Q: The target is the Fe-S cluster assembly protein HesB from Micrococcales, with this sequence: MLTLTENAGTVVSDLVSRASETDTAGLRIQQGDNRFDIAIADAPAPTEVVVEREGARVFMDAPVAQVLDEMTLDAVVTPEGDIRFALAPQL

The binder is a nanobody of 117 residues that starts as: EVQLVESGGGLVQPGRSLTLSCAASGSIFSTDAMGWYRQAPGKQRELVAAIQLGRTKYADSVKGRFTISRDNAKNSIYLQMNSLRPEDTALYYCARFGYDPDTSLYWGQGTQVTVSS

A model of the two together, with the target as the first chain:
Amino acid sequence: MLTLTENAGTVVSDLVSRASETDTAGLRIQQGDNRFDIAIADAPAPTEVVVEREGARVFMDAPVAQVLDEMTLDAVVTPEGDIRFALAPQL
Amino acid sequence: EVQLVESGGGLVQPGRSLTLSCAASGSIFSTDAMGWYRQAPGKQRELVAAIQLGRTKYADSVKGRFTISRDNAKNSIYLQMNSLRPEDTALYYCARFGYDPDTSLYWGQGTQVTVSS
């Protein structure tokens, strides 16, 4: 199962609260061509897997959730204020 | 942008060995995690092995048979596959993980491994 670092949980909560007022909103990870894309969604689709850390929610369809099984989502905020996400294996 | 090229696949008999290679180009750091996924027909893609800073992880089905290694000077990772079984038949993908502007996991095109009598 995908896990979130504390930093990722904080960043996701901040982004979601600024972009949506629903309590079901979260970050959606979608499969692009040879990469994943990230977007804010107001709610999970009925078939999506939902991962939570302290109220921060991440939505993935089943194929994406399988690919990201045993991965960790991390996030950092640069000194310039830019947000960067990263995926790493749970080692 | 990152490009990943897998090679070394083929048709082999059960019990034999193969070595897969993945050459990476573009913005790749020695601290980035890299790994191998595989996808058999009709199944979801699964993690086979991963490596980051000398630490490794393996799927239970390949522990003791497969070994991942990394050569940072060549921007390459390898998968030594020993004691191959028919259930190892799959398309094997090289993957790179790490921080970048798009927060993307990059994939190669894959190399086919077929284990058959």

How does it sit on the target?

A: It has no reliable placement, so its contacts are unknown. All structures and effects on binding here are computed estimates, untested by experiment. Residues are numbered sequentially along each chain, not by an antibody scheme.

Q: Round 1 puts isoleucine in place of Asp100 and aspartate in place of Leu105, in the binder's CDR3 loop. What happens?

A: The pair is predicted to be harmful, so the start remains the working design. No dependable contacts emerge to explain why.

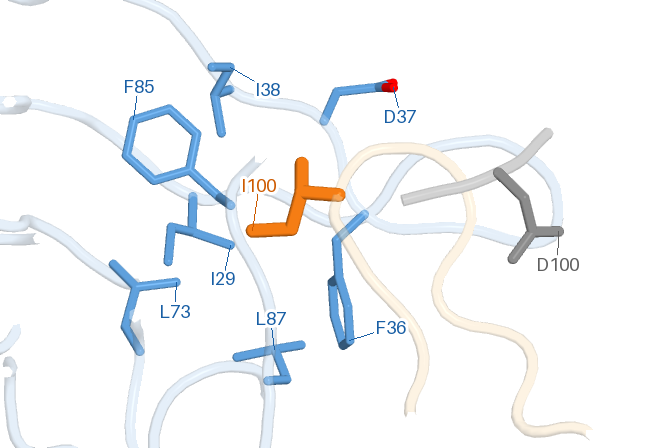
Isoleucine in place of Asp100 near target Phe36, Ile38 and Phe85, with the old binder laid onto the new pose, the old side chain gray, the new orange and target residues blue. Only one of the repeated predictions is pictured each time, with dashes for its possible hydrogen bonds; a bond that most other predictions lack is treated as absent in the text.

Q: What about round 2, with glycine in place of Arg55 in CDR2 and phenylalanine in place of Thr103 in CDR3?

A: They are predicted to be harmless, with no real gain, and are not kept. The variant does take a defined position: Gly55 grazes target Leu91, and Phe103 rests on target Ile29, Phe36, Ile38, Leu73 and Phe85. That hydrophobic patch should suit a ring, so the contacts leave the lack of benefit unexplained.

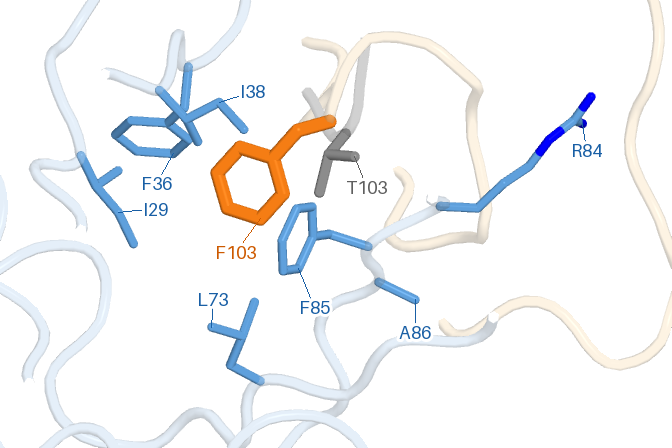
Phenylalanine in place of Thr103, with target Ile29, Phe36, Ile38, Leu73 and Phe85.

Q: Round 3 has glycine in place of Lys57 in CDR2 and asparagine in place of Ser104 in CDR3. How does it fare?

A: The effect is predicted to be neutral. Placement stays uncertain, and neither substitution goes forward.

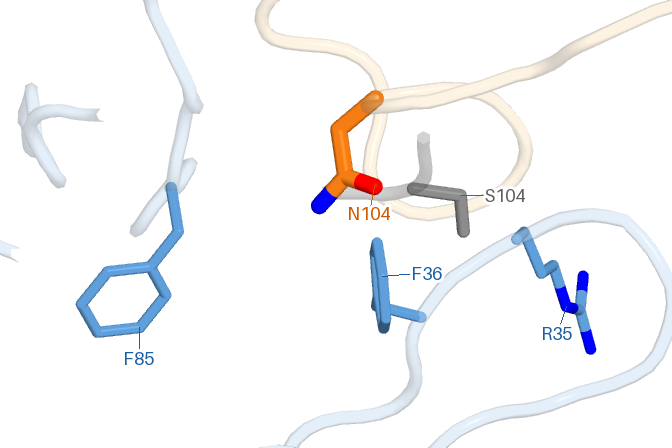
Asparagine in place of Ser104, with target Arg35, Phe36 and Phe85.

Q: And round 4, tryptophan in place of Tyr99 in CDR3?

A: The larger ring is predicted to be harmless, but alone it does not settle the binder, and it is set aside.

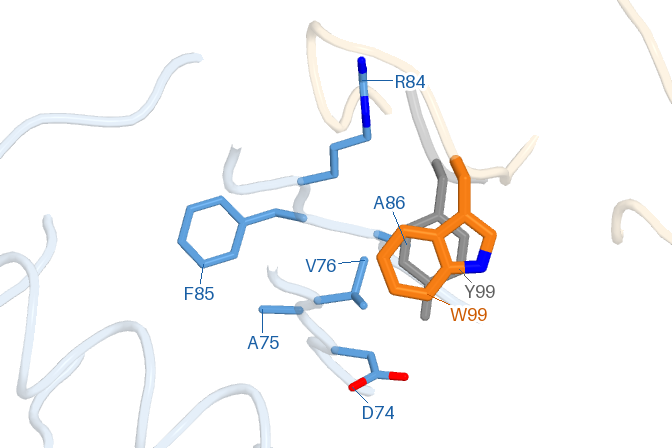
Tryptophan in place of Tyr99, with target Asp74, Val76 and Arg84.

Q: Round 5 puts valine in place of Gln52 and threonine in place of Lys57. What follows?

A: Shortening these CDR2 side chains is predicted to be harmful, and both are dropped. Without a trustworthy pose, the cause is unclear.

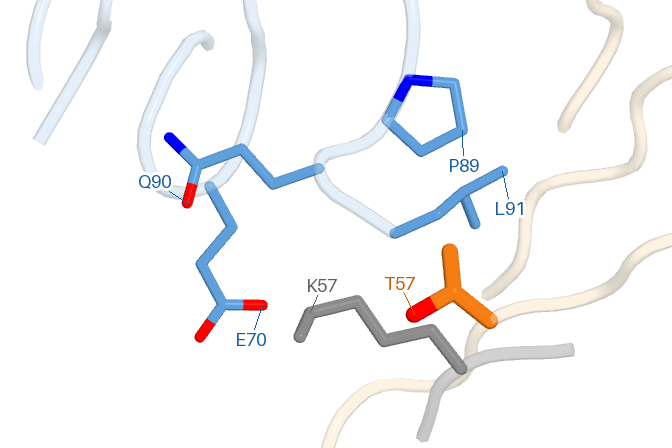
Threonine in place of Lys57, with target Glu70, Pro89 and Gln90.

Q: What of round 6, with lysine in place of Arg55 and proline in place of Thr56?

A: This CDR2 pair is also predicted to be harmful and is discarded. Proline may restrict the loop awkwardly, but there is no firm pose to check.

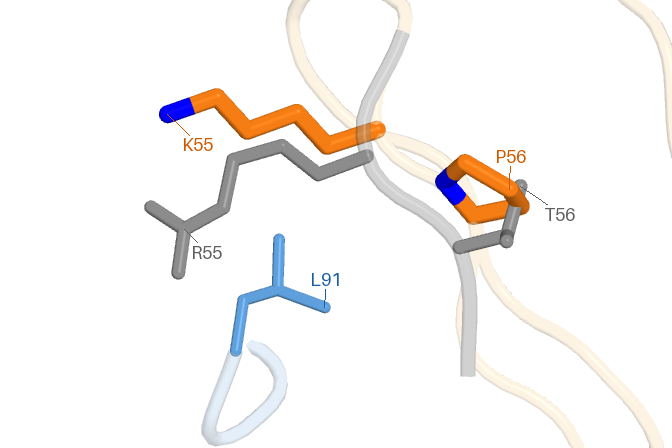
Lysine in place of Arg55 and proline in place of Thr56, with target Leu91.

Q: Round 7 tries asparagine in place of the binder's Asp100. What does that do?

A: Removing the charge at similar size is predicted to be neutral. The binder's position remains unresolved, and aspartate stays.

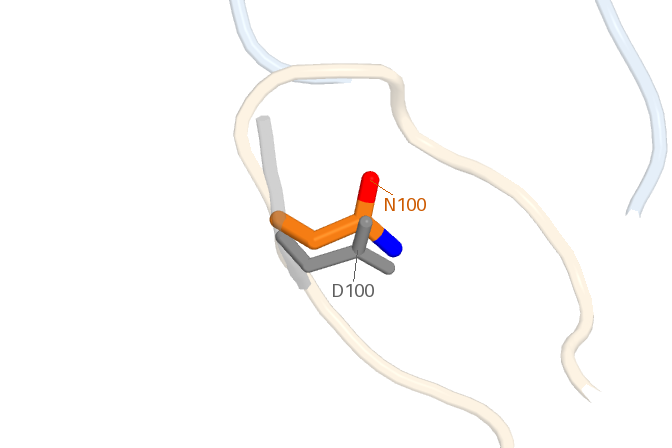
Asparagine in place of Asp100, with no target residue near enough to draw.

Q: And round 8, with tryptophan in place of Arg55 in CDR2 and tyrosine in place of Phe97 in CDR3?

A: Together they are predicted to be harmful, with no reliable contacts to implicate either. Neither is retained.

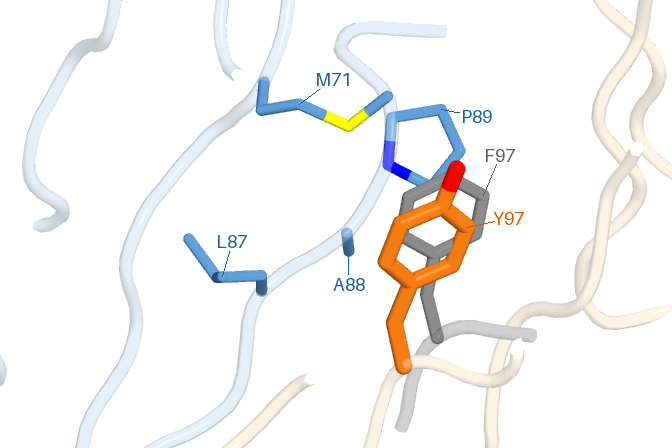
Tyrosine in place of Phe97, with target Met71, Leu87 and Pro89.

Q: Round 9 puts glycine in place of both Leu53 and Arg55. How does it compare?

A: Stripping these CDR2 side chains is predicted to be harmless, but brings no gain or clear pose. The start is still the working design.

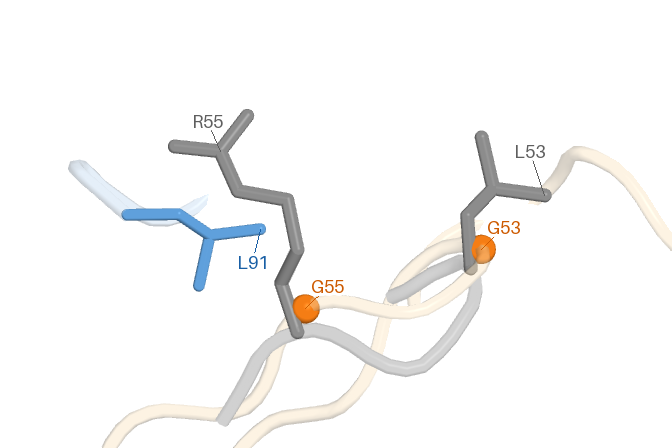
Glycine in place of Leu53 and Arg55, with target Leu91.

Q: Round 10 combines tryptophan in place of Tyr99 with proline in place of Ser104. What is the result?

A: The combination is predicted to be helpful and becomes the working design. Binder Trp99 lies across two target strands, on Asp74, Ala75, Val76, Arg84, Phe85 and Ala86, while Pro104 meets target Ile38, Phe85, Ala86 and Leu87. Since tryptophan alone is neutral, proline appears to matter, perhaps by stiffening CDR3 so that both rings can seat. Its effect alone is unknown.

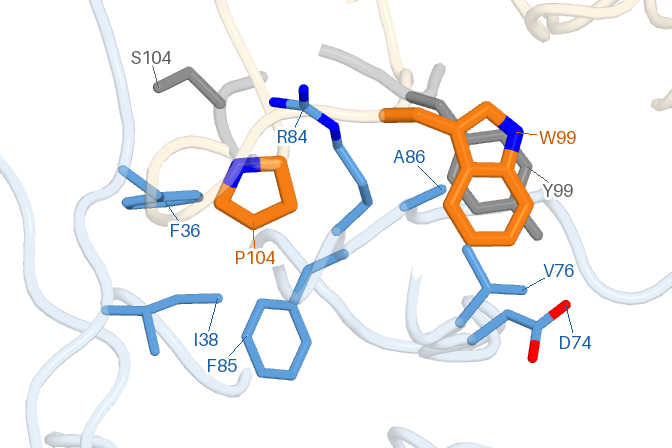
Tryptophan in place of Tyr99 and proline in place of Ser104, with target Ile38, Val76 and Phe85.

Q: What about round 11, with phenylalanine in place of Trp99 and alanine in place of Leu105?

A: Binder Trp99 spans those strands, and Leu105 touches target Phe36 and Leu87, with a backbone hydrogen bond to Phe36. The change is predicted to be very harmful and is rejected. The defined pose disappears, plausibly because both smaller side chains cover less hydrophobic surface.

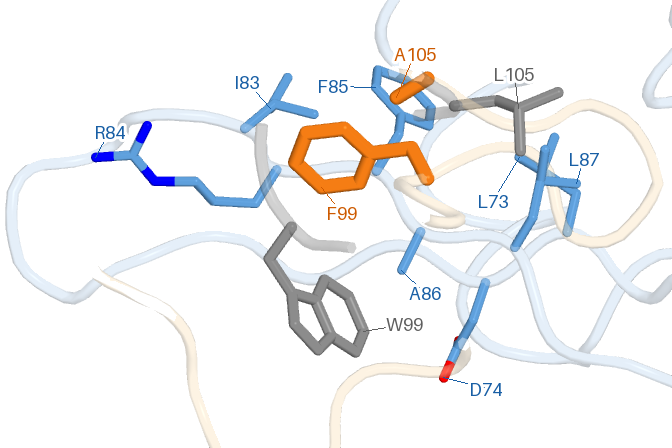
Phenylalanine in place of Trp99 and alanine in place of Leu105, overlaid on the earlier pose with target Asp74, Phe85 and Leu87.

Q: And round 12, with arginine in place of Asp102 and glutamine in place of Leu105?

A: These binder residues hydrogen bond, backbone to backbone, with target Ile38 and Phe36 respectively. Replacing them is predicted to be strongly harmful, so both stay. The variant has no dependable placement. Polar glutamine may suit leucine's nonpolar neighbors poorly, though arginine could also be responsible.

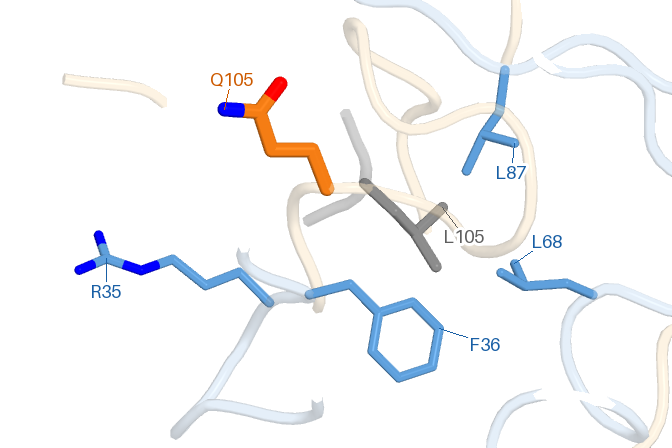
Glutamine in place of Leu105, overlaid on the earlier pose with target Phe36, Leu68 and Leu87.

Q: Round 13 brings alanine in place of Arg55 and proline in place of Gly98. What happens?

A: Beforehand, binder Arg55 leans on target Leu91, and Gly98 skims target Phe85, Ala86 and Leu87. The pair is predicted to be very helpful and joins the working design. Ala55 only brushes target Leu91, and Pro98 target Phe85 and Ala86.

Elsewhere, binder Thr103 gains a hydrogen bond to target Asp37, and Trp107 trades target Gln31 for Val67. Binder Leu47 and Pro104 lose their packing on target Met71 and Phe85 respectively. Proline may help shape CDR3, but neither substitution can be credited alone.

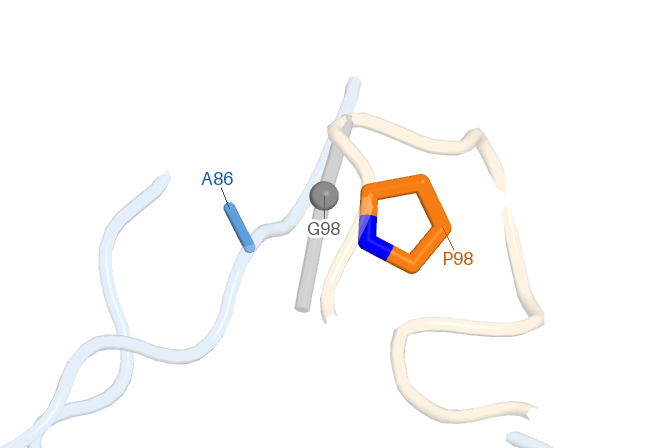
Proline in place of Gly98, with target Ala86.

Q: How does round 14 go, with valine in place of Asp102 and tryptophan in place of Tyr106?

A: Binder Asp102 has its backbone bond to target Ile38, and Tyr106 lies against target Arg35. These substitutions are predicted to be very harmful and are dropped. Both contacts persist, and binder Ala33 even gains one with target Pro89, so the contacts do not explain the loss.

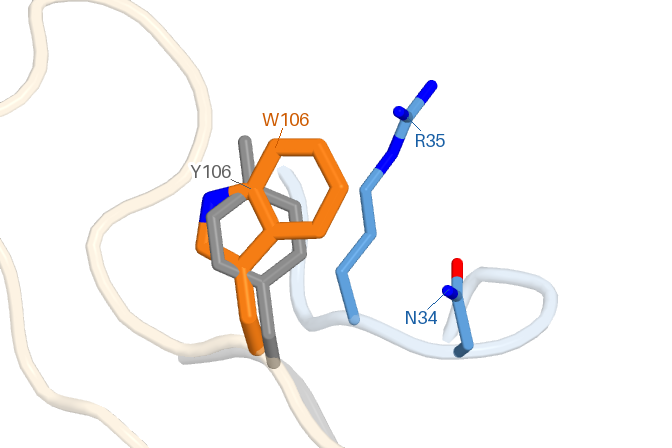
Tryptophan in place of Tyr106, with target Asn34 and Arg35.

Q: Round 15 tries phenylalanine in place of Thr103 alone. What comes of it?

A: The threonine touches target Arg35 and hydrogen bonds to Asp37. Its replacement is predicted to be helpful and is carried forward. The ring nestles against target Ile29, Phe36, Leu68 and Leu87, while its backbone bonds to Arg35.

Binder Asp100 gains a salt bridge to target Arg35, and binder Ala55 and Pro101 settle against target Leu91 and Arg84. The backbone pairings with target Ile38 and Phe36 go, as does binder Pro104's contact with Ile38. Burying the ring probably outweighs those losses, though round 2 suggests that the benefit depends on the surrounding sequence.

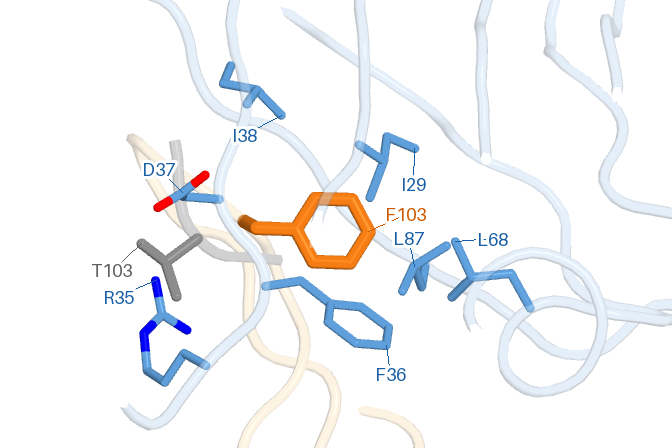
Phenylalanine in place of Thr103, with target Ile29, Phe36, Leu68 and Leu87.

Q: And round 16, with serine in place of Ala55 and lysine in place of Phe103?

A: Binder Ala55 contacts target Leu91, and Phe103 occupies the hydrophobic patch. The pair is predicted to be severely harmful and is not adopted. Placement becomes uncertain, possibly because a charge is costly to bury there, although serine may contribute.

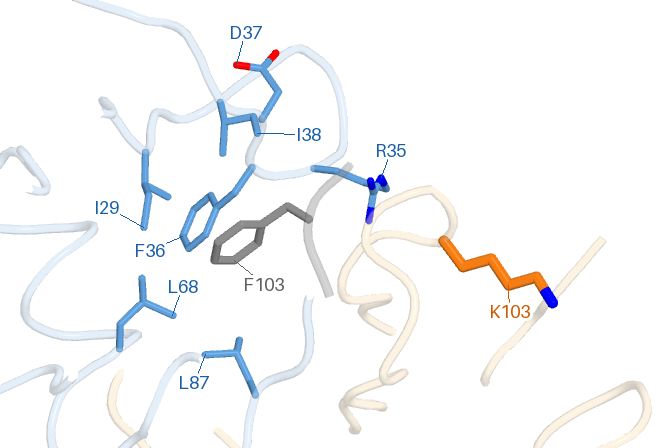
Lysine in place of Phe103, overlaid on the earlier pose with target Ile29, Phe36 and Leu68.

Q: Round 17 puts glutamate in place of Trp99. What is the effect?

A: The tryptophan covers target Asp74 to Val76 and Arg84 to Ala86. Glutamate is predicted to be harmful, so tryptophan stays. The new side chain scarcely reaches target Arg84, Phe85 and Ala86, and binder Ala55 loses its packing on target Leu91. This surface seems to favor broad coverage over a charge complementary to its arginine.

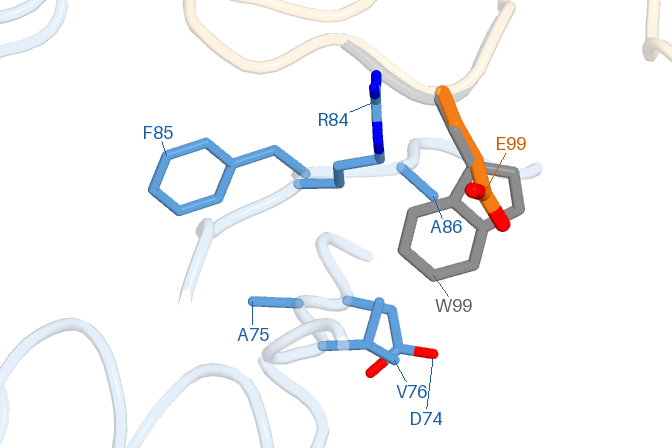
Glutamate in place of Trp99, with target Asp74, Val76 and Arg84.

Q: What about round 18, with tyrosine in place of Trp99 and valine in place of Phe103?

A: The old rings cover the strand surface and the hydrophobic patch. Exchanging them is predicted to be very harmful, and the working design stands. Binder Tyr99 hydrogen bonds to target Asp74 but no longer packs against Ala75 or Phe85, and Val103 rests only on target Arg35.

Binder Asp100 and Leu105 lose their bonds to that arginine. Contacts with target Ile38 return, and binder Lys57 takes over from Ala55 at target Leu91. Vacating the patch is a likely cause, but the substitutions are not separated.

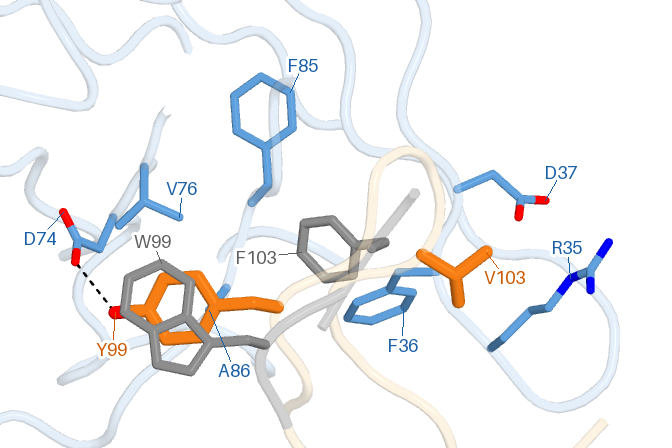
Tyrosine in place of Trp99 and valine in place of Phe103, with target Arg35, Asp74 and Val76.

Q: Which design is best overall?

A: The one from round 15, which carries Ala55, Pro98, Trp99, Phe103 and Pro104. It has a confidently modeled interface and is predicted to bind far better than the start.

Its sequence is: EVQLVESGGGLVQPGRSLTLSCAASGSIFSTDAMGWYRQAPGKQRELVAAIQLGATKYADSVKGRFTISRDNAKNSIYLQMNSLRPEDTALYYCARFPWDPDFPLYWGQGTQVTVSS

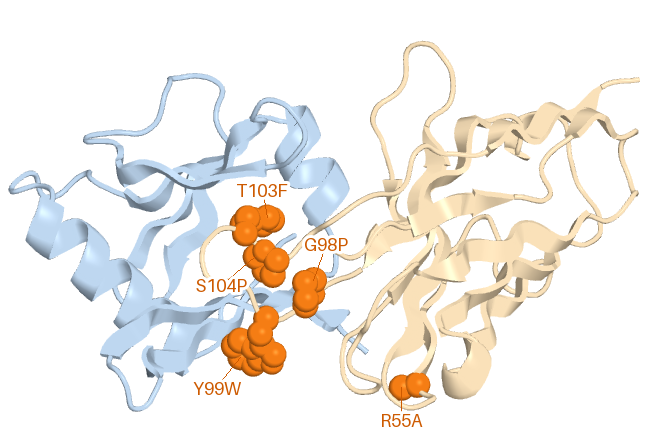
The final complex, with the target pale blue, the binder pale orange and side chains that differ from the start as orange spheres.

Q: What does this target want from a binder?

A: The predictions favor a CDR3 that lays large nonpolar rings on the target's strands: tryptophan at 99 over target Val76 and Phe85, and phenylalanine at 103 against target Ile29, Phe36, Leu68 and Leu87. Prolines at 98 and 104 probably hold that shape, though each arrives with another substitution.

Around this core, binder Phe97 and Leu105 add hydrophobic packing, while Asp100 and Tyr106 engage target Arg35. In CDR2, a small alanine at 55 suffices beside target Leu91, and Lys57 forms a salt bridge with target Glu70. Framework Tyr37 and Trp107 rest on target Val67.

The predictions disfavor glutamate at 99 and, on evidence from paired substitutions only, smaller or polar replacements for the binder's Phe103 and Leu105, smaller rings at 99, and replacing Asp102.